# Shaping a minibinder against a 4'-phosphopantetheinyl transferase domain

The target is a 4'-phosphopantetheinyl transferase domain-containing protein from Bacillota, possibly just one domain of it: MALIYLKVNPSNTDELISDAYSLYNDLFNPGDKPASSIKIFREGGKPEIEGFQGYISVSHSNNIYACIIDDSPVGIDVEIHRDLDFTKISKRFFPQIISNSLDFYKHWCRAEAIAKSRNIPLIYTLNMNLEKEAKVIDVFENMTICYESCSIPILYYKP

The starting binder has 64 residues: MAKLKVTLKDVEKLGSKKYYRVEATIETPKGKAEITMLLENFSEDNEEKIIDEVGKTAKEVFKL

Predicted complex (target, then binder):
């Protein structure tokens, strides 16, 4: 079971990860004592928790931060939509030209999530056909959340 | 302002009953999605309050 932890304006990314990890253990390891402190390190550019056998990915856009945790490899990307030259960017980096915001960010977010979960450089995942690869949580026009996980996530929002 | 309809699919208490895992369909004029959310600390677990809280959370997270 995967957890997506969303927070507005966390004090820092390590606090976000610590809070998400505490909730993850409370949900999936009930009866275990919460760690009084955790050690987080980033040797490969990705956050890892000392002594945790699972996987973590983080992302933010503006003031919204996301952390995904699971026992299997994960990736997450959050994008607040901006006005960009979608045609020019997609012509350069995507396998197909995309001229609208929603489809552009769905592709970009999928590429980022997969790059993180599979340790593949973004330039390569942007140029992949990703339509069926990463899941999109986007029913609304201003933000896209994409994740890659073997599990269906539970979404938790902490304002 | 977009109108939002919430339909509950399932509600389960988790973590020594501190949390509710809520499966819901969220529907707007622009589309619909199925979402699983974690909600905490209801004084009562009545369905109408759960629907209201899912709707508030979706609006705040997704800027409806």

The binder's third strand pairs with the target's strand at L155, between target I154 and Y156. To one side, its sheet meets a target helix bearing L23, D26 and L27. To the other, its helix and tail reach target Y157 and the region from I137 to M143.

All structures and binding effects here come from computation, not measurement. Each round alters the best design so far, called the template. Substitutions always belong to the binder, and target residues are marked as such.

## Round 1: L to R at position 38, E to Y at 60, F to L at 62

Is this combination an upgrade?

Result: No, it is predicted to be a large downgrade, with no reliable pose. In the template, L38 on the pairing strand touches target L23, L27, I154 and Y156, while helix residues E60 and F62 meet target Y157 and the F140 patch, respectively. Placing charged arginine among hydrophobic groups is one plausible cost.

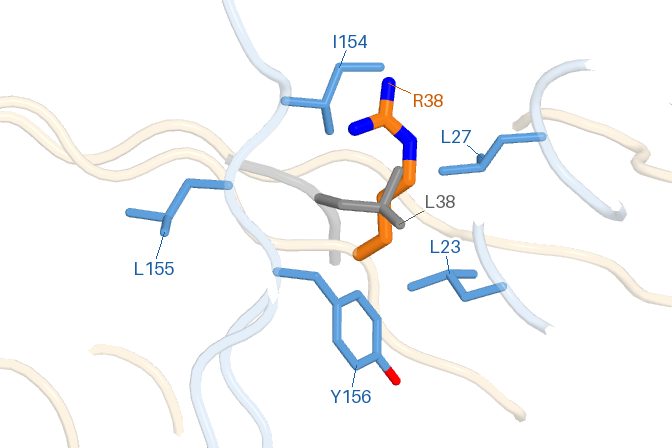
L to R at position 38 near target L23, L27 and Y156, with the old side chain gray, the new one orange and target residues blue. Throughout, dashed lines are the polar contacts of just the one model drawn; a bond that most other predictions lack is treated as absent in the text.

## Round 2: A to M at position 2, L to V at 14, A to Q at 33

What do these substitutions do to the interaction?

Result: They tighten it in the prediction, and the variant becomes the template. On the third strand, Q33 keeps alanine's contact with target V139, reaches I137 and hydrogen-bonds to the D138 backbone, which may explain the gain. First-strand position 14 switches from target L27 to D26, and position 2 makes no lasting contact.

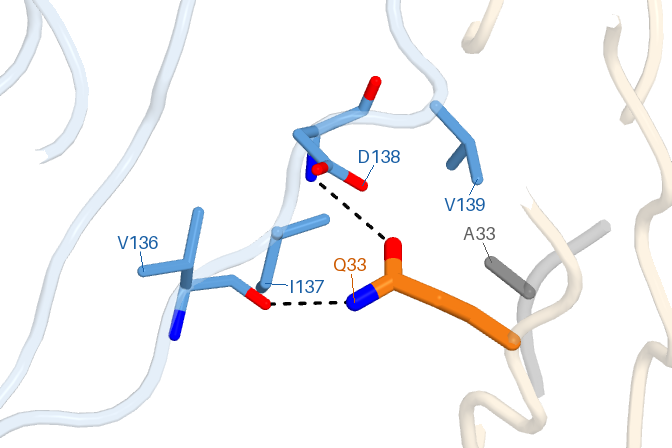
A to Q at position 33 beside target I137, D138 and V139.

## Round 3: E to N at position 12, V to Y at 14, Y to E at 19

Do these substitutions weaken binding?

Result: Yes, predicted binding is far weaker, and no convincing pose emerges. The template's E12 grazes target L27, V14 meets target D26, and second-strand Y19 rests on target L23 and Y156. Glutamate at 19 would trade an aromatic surface for a negative charge near the acidic target D26.

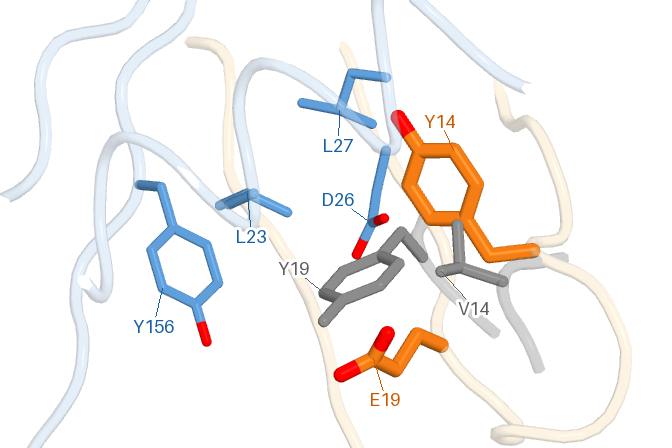
V to Y at position 14 and Y to E at 19, overlaid on the template's pose near target L23, D26 and L27.

## Round 4: R to L at position 21, M to Y at 37, L to R at 38

Does this variant retain less affinity than the template?

Result: Yes, it is predicted to retain far less, and cannot be placed confidently. Strand residues R21 and M37 only brush the target near I154, whereas L38 is well engaged. Arginine at 38 recurs from round 1, making it a suspect, though it never appears alone.

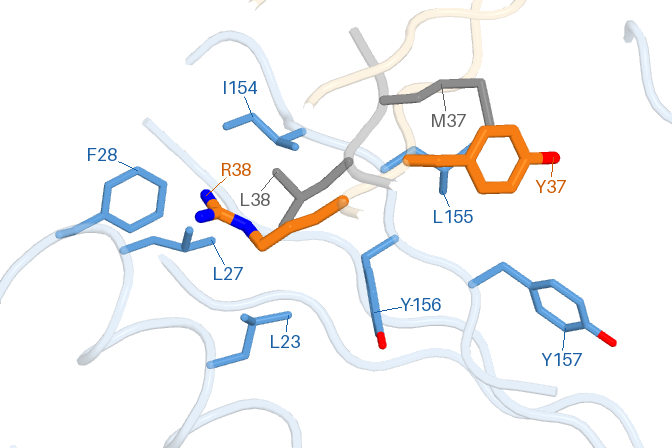
L to R at position 38 and M to Y at 37, overlaid on the template's pose near target I154, L155 and Y156.

## Round 5: E to H at position 40, F to L at 62, L to V at 64

Would you expect a better or a worse binder?

Result: A much worse one, by prediction. On the third strand, H40 touches target P159 but gives up glutamate's hydrogen bond to target Y156 and salt bridge to K158. The smaller L62 loses target L155, and terminal V64 loses target M143, so polar and hydrophobic contacts thin together.

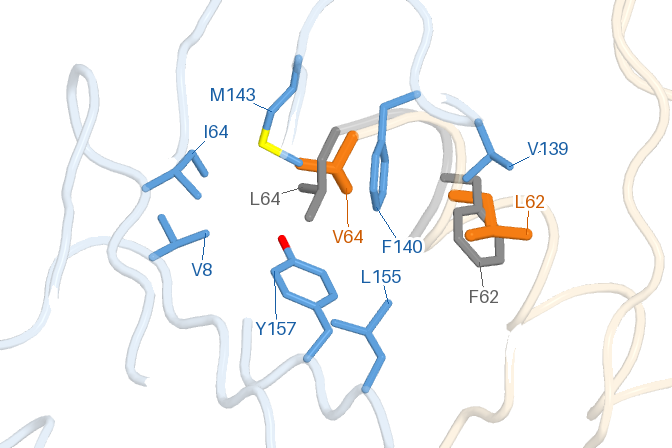
L to V at position 64 and F to L at 62 near target F140, M143, L155 and Y157.

## Round 6: T to V at position 36, L to A at 38, I to K at 51

Is this set an upgrade?

Result: Yes, a predicted upgrade, and it becomes the template. Positions 36 and 38 both keep their backbone hydrogen bonds to target L155, and valine offers target I154 a fully nonpolar neighbour. A38 lets go of target L23 and L27, while binder Y19 regains L27. The smaller residue may let the sheet settle, though its contribution is not isolated. Helix position 51 stays clear of the target.

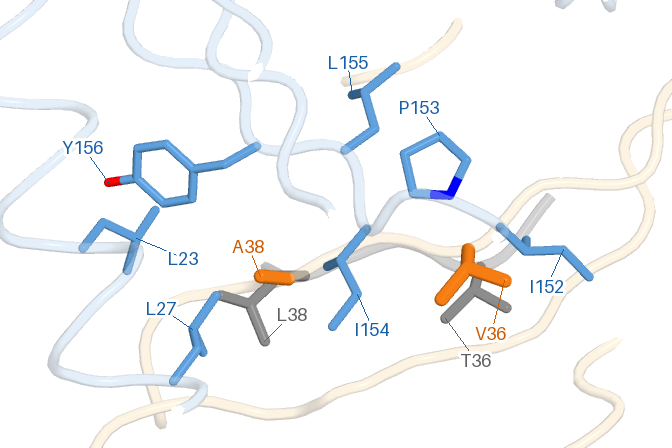
L to A at position 38 and T to V at 36 along target I154, L155 and Y156.

## Round 7: K to Q at position 18, Y to W at 19, Q to R at 33

What happens to the interaction here?

Result: It loosens in the model. Second-strand Q18 loses lysine's faint touch on target D26, while W19 keeps target L23 and L27 and adds Y156. R33 forms a salt bridge with target D138 but abandons its backbone, along with I137 and V139. Binder E40 also loses its hydrogen bond to target Y156. The new contacts apparently do not repay the losses.

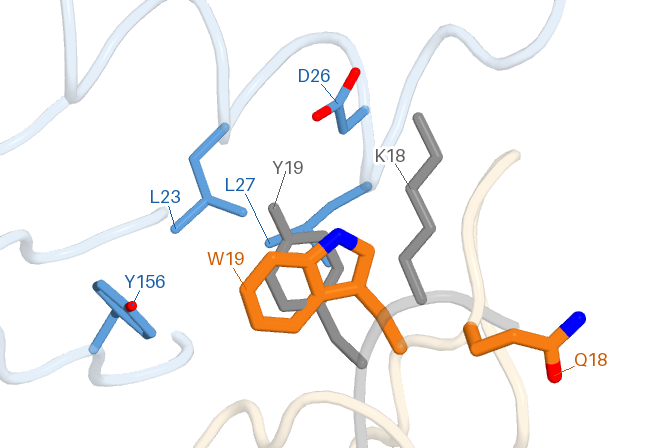
Y to W at position 19 and K to Q at 18 near target L23, D26, L27 and Y156.

## Round 8: K to V at position 32, V to F at 36, A to F at 38

Is binding weakened by these substitutions?

Result: Yes, severely in the prediction, which yields no trustworthy pose. K32 only skims target V139, but V36 and A38 hold the backbone pairing with target L155. Two bulky rings here could keep the strands too far apart to hydrogen-bond.

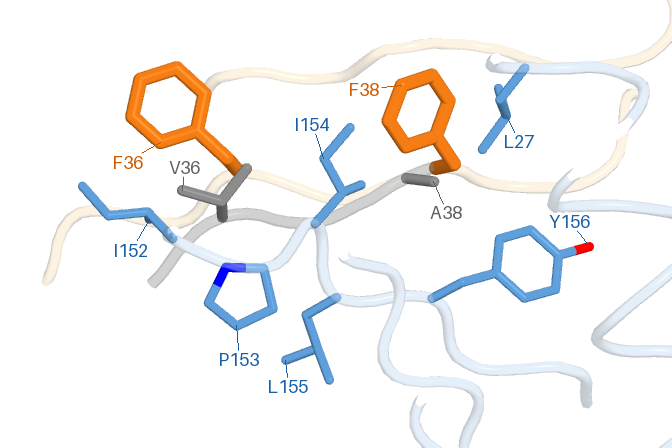
A to F at position 38 and V to F at 36 beside target L27, I154 and Y156.

## Round 9: T to V at position 28, A to D at 38, E to R at 40

Does less affinity remain than in the template?

Result: Yes, far less is predicted, and the pose is uncertain. Second-strand T28 had rested on target F140. Aspartate at 38 would bring charge into a largely nonpolar site, and arginine cannot accept a hydrogen bond from target Y156 as E40 can.

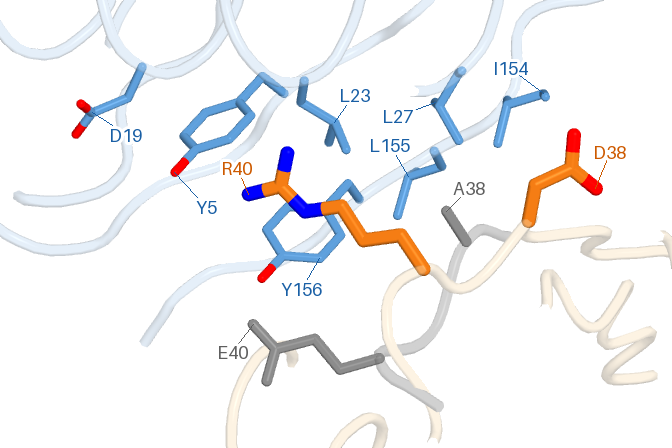
A to D at position 38 and E to R at 40, overlaid on the template's pose near target L23, L27 and Y156.

## Round 10: R to L at position 21, E to K at 40, E to D at 60

Do these changes make a better or a worse binder?

Result: A worse binder, computationally. L21 still touches target I154, but K40 leaves target Y156. The shorter D60 stays against target Y157 without glutamate's hydrogen bond. Losing the bonds to both tyrosines plausibly accounts for the decline.

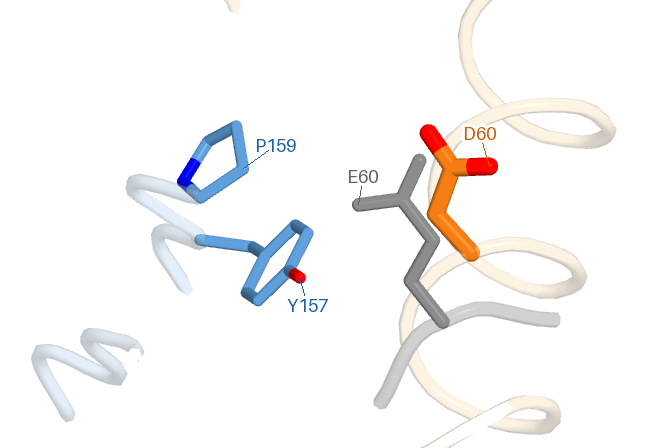
E to D at position 60 beside target Y157 and P159.

## Round 11: Y to V at position 19, K to V at 32, K to G at 63

Is this trio an upgrade?

Result: No, a large predicted downgrade. V19 keeps target L23 but no longer reaches L27, and position 32 loses its slight touch on target V139. In the tail, G63 gives up lysine's packing and backbone hydrogen bond with target N142, and binder L64 leaves target F140. Glycine's flexibility may unsettle this end.

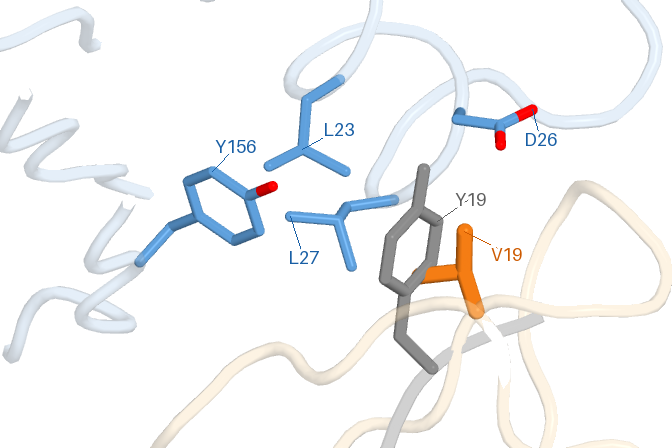
Y to V at position 19 near target L23, D26 and L27.

## Round 12: Y to N at position 19, Q to A at 33, T to I at 57

How does the interaction respond?

Result: It is predicted to loosen greatly, leaving no dependable pose. Small, polar asparagine seems a poor cover for target L23 and L27, and alanine lacks the amide with which Q33 bonds to target D138. The effect at helix position 57, formerly against target Y157, is unclear.

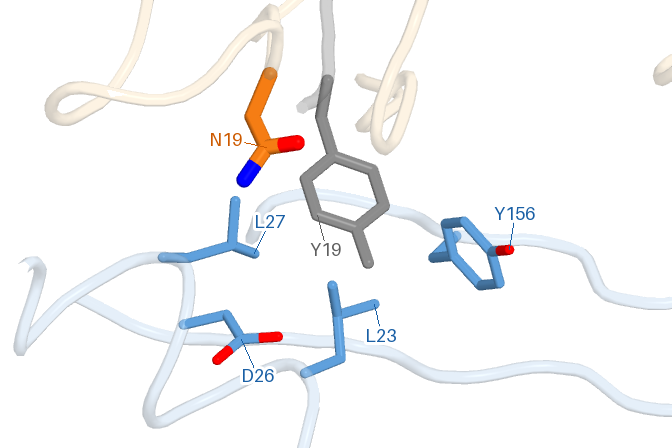
Y to N at position 19 facing target L23, L27 and Y156.

## Round 13: K to R at position 30, E to M at 60, F to L at 62

Do these changes weaken binding?

Result: No, predicted binding looks about the same, and the template stays. The pose shifts. Loop residue R30 exchanges lysine's salt bridge with target E141 for hydrogen bonds to the target D138 and F140 backbones and contact with L102. M60 touches target Y157 without a hydrogen bond, and L62 moves from target I137 and F140 to E141. Gains may offset losses, and leucine at 62 is evidently tolerable in some settings.

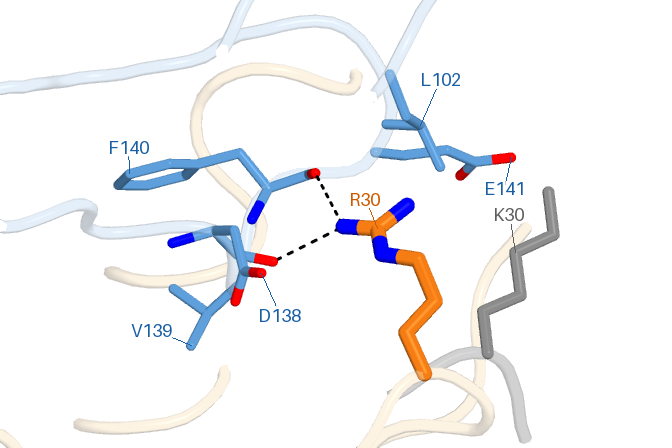
K to R at position 30 among target L102, D138, F140 and E141.

## Round 14: G to Y at position 31, Q to R at 33, A to V at 38

Does this variant hold less affinity than the template?

Result: Yes, much less by prediction, with no clear pose. All three sit on the third strand, where G31 grazes target V139. Tyrosine may strain a backbone suited to glycine, and R33 displaces the glutamine that bonds to target D138. Size alone would not explain a problem with V38, since the larger leucine had a pose.

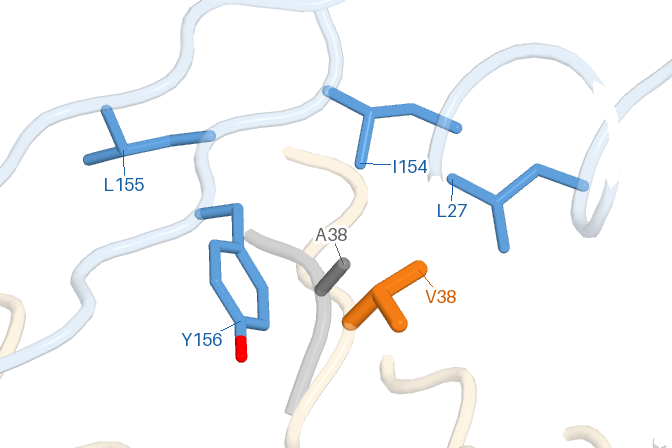
A to V at position 38 near target L27, I154 and Y156.

## Round 15: I to Y at position 35, A to P at 38, E to A at 40

How would you judge this binder, better or worse?

Result: Far worse in the prediction, which cannot settle on a pose. Proline has no backbone NH, so it likely disrupts pairing with target L155. A40 cannot hydrogen-bond to target Y156, and Y35 adds bulk where isoleucine lightly met target I137 and L155.

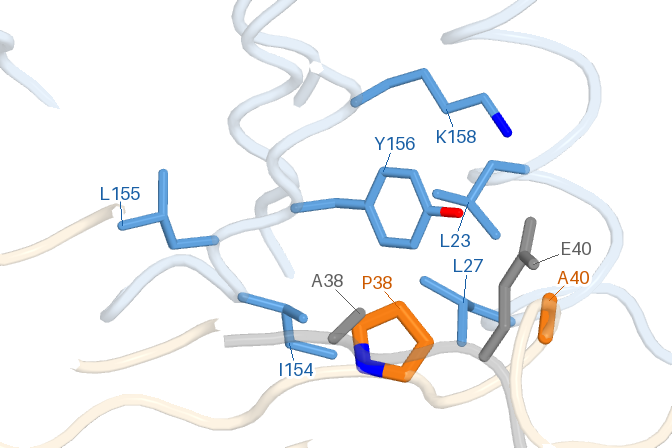
A to P at position 38 and E to A at 40 along target L155, Y156 and K158.

## Round 16: Y to L at position 19, Q to A at 33, E to P at 40

Do these substitutions amount to an upgrade?

Result: No, they are a steep predicted downgrade, without a credible pose. Leucine keeps position 19 hydrophobic but removes the ring lying on target L23 and L27. A33 and P40 lack the side chains that hydrogen-bond to target D138 and Y156, and proline may also distort the strand.

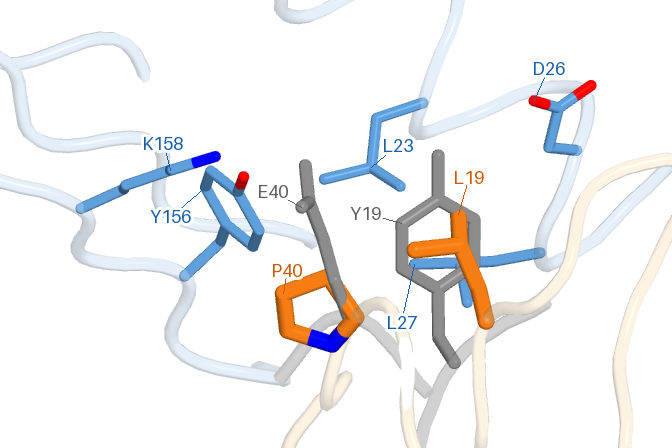
Y to L at position 19 and E to P at 40 near target L23, L27 and Y156.

## Round 17: R to E at position 21, V to L at 36, F to D at 62

What effect do these have on the interaction?

Result: The modelled interaction loosens. E21 and L36 both keep target I154, and L36 adds target I152. D62 loses phenylalanine's contact with target I137. It hydrogen-bonds to the target E141 backbone but sits near that residue's negative charge, so repulsion and poorer packing are likely costs.

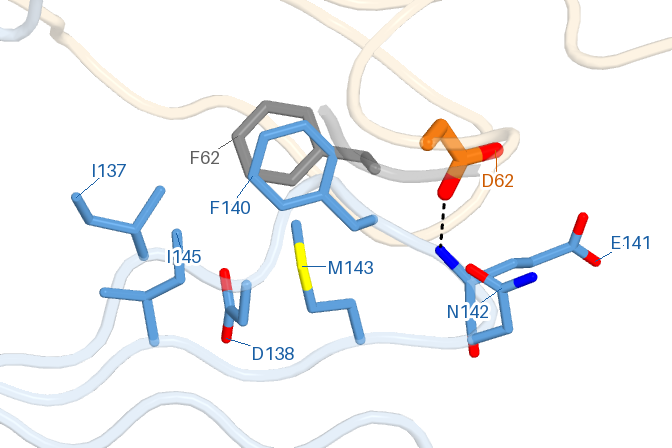
F to D at position 62 near target I137, F140 and E141.

## Round 18: K to H at position 9, S to N at 16, V to A at 61

Does this combination weaken binding?

Result: No, it strengthens predicted binding and becomes the template. First-strand H9 makes no steady contact, and loop residue N16 only brushes target P30. In the helix, A61 keeps target Y157 but releases L6, while binder F62 gains target I145 and L155. The smaller neighbour may let the ring seat deeper, though the three changes are not separated.

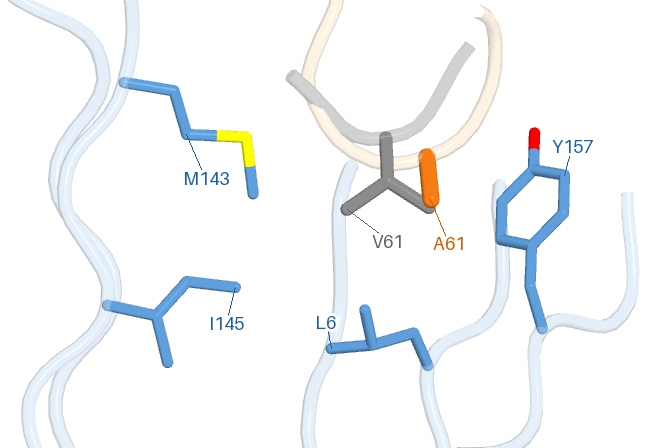
V to A at position 61 near target L6, I145 and Y157.

## Round 19: R to N at position 21, Q to S at 33, E to R at 60

Does this variant keep less affinity than the template?

Result: Yes, it is predicted to keep far less, and its pose is unresolved. N21 offers less side chain to lay against target I154, S33 is probably too short to reach the target D138 backbone, and R60 reverses the charge beside target Y157.

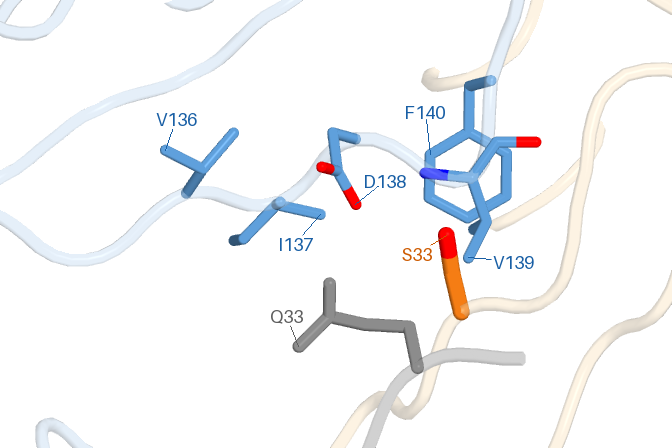
Q to S at position 33, overlaid on the template's pose near target I137, D138 and V139.

## What this target wants from a binder

The best design is the round 18 variant, which also carries the substitutions of rounds 2 and 6. It is predicted to bind far better than the start, with a confident interface: MMKLKVTLHDVEKVGNKKYYRVEATIETPKGKQEIVMALENFSEDNEEKIKDEVGKTAKEAFKL

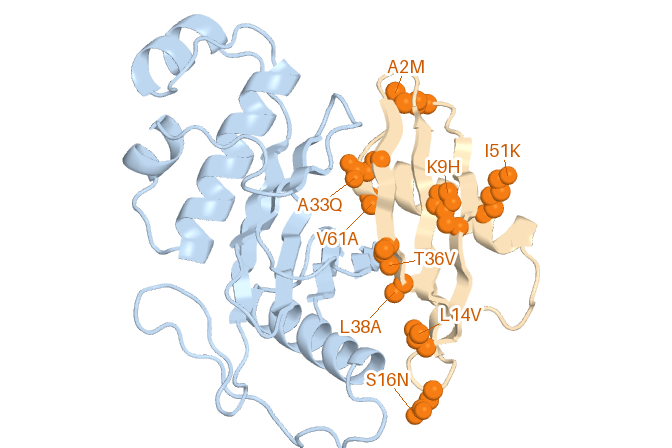
The final complex, with the target pale blue, the binder pale orange and side chains that differ from the start as orange spheres.

Because substitutions always come in groups, the preferences at single positions are inferences. The predictions favor an intact strand paired with target L155, carrying valine at 36 against target I154 and alanine at 38 against target Y156. Around it, they favor tyrosine at 19 across target L23 and L27, the long R21 along target I154, glutamine at 33 bonding to the target D138 backbone, and glutamate at 40 bonding to target Y156.

At the other end, they favor surrounding target F140 with binder I26, T28, F62 and L64. Phenylalanine at 62 reaches target I137, I145 and L155 when a small alanine sits at 61. Binder T57, E60 and A61 cover target Y157, and the K63 backbone bonds to target N142.

The predictions disfavor variants with charge, aromatic bulk, valine or proline at 38, any tested replacement for Y19, Q33 or E40, or an acid at 62 beside target E141.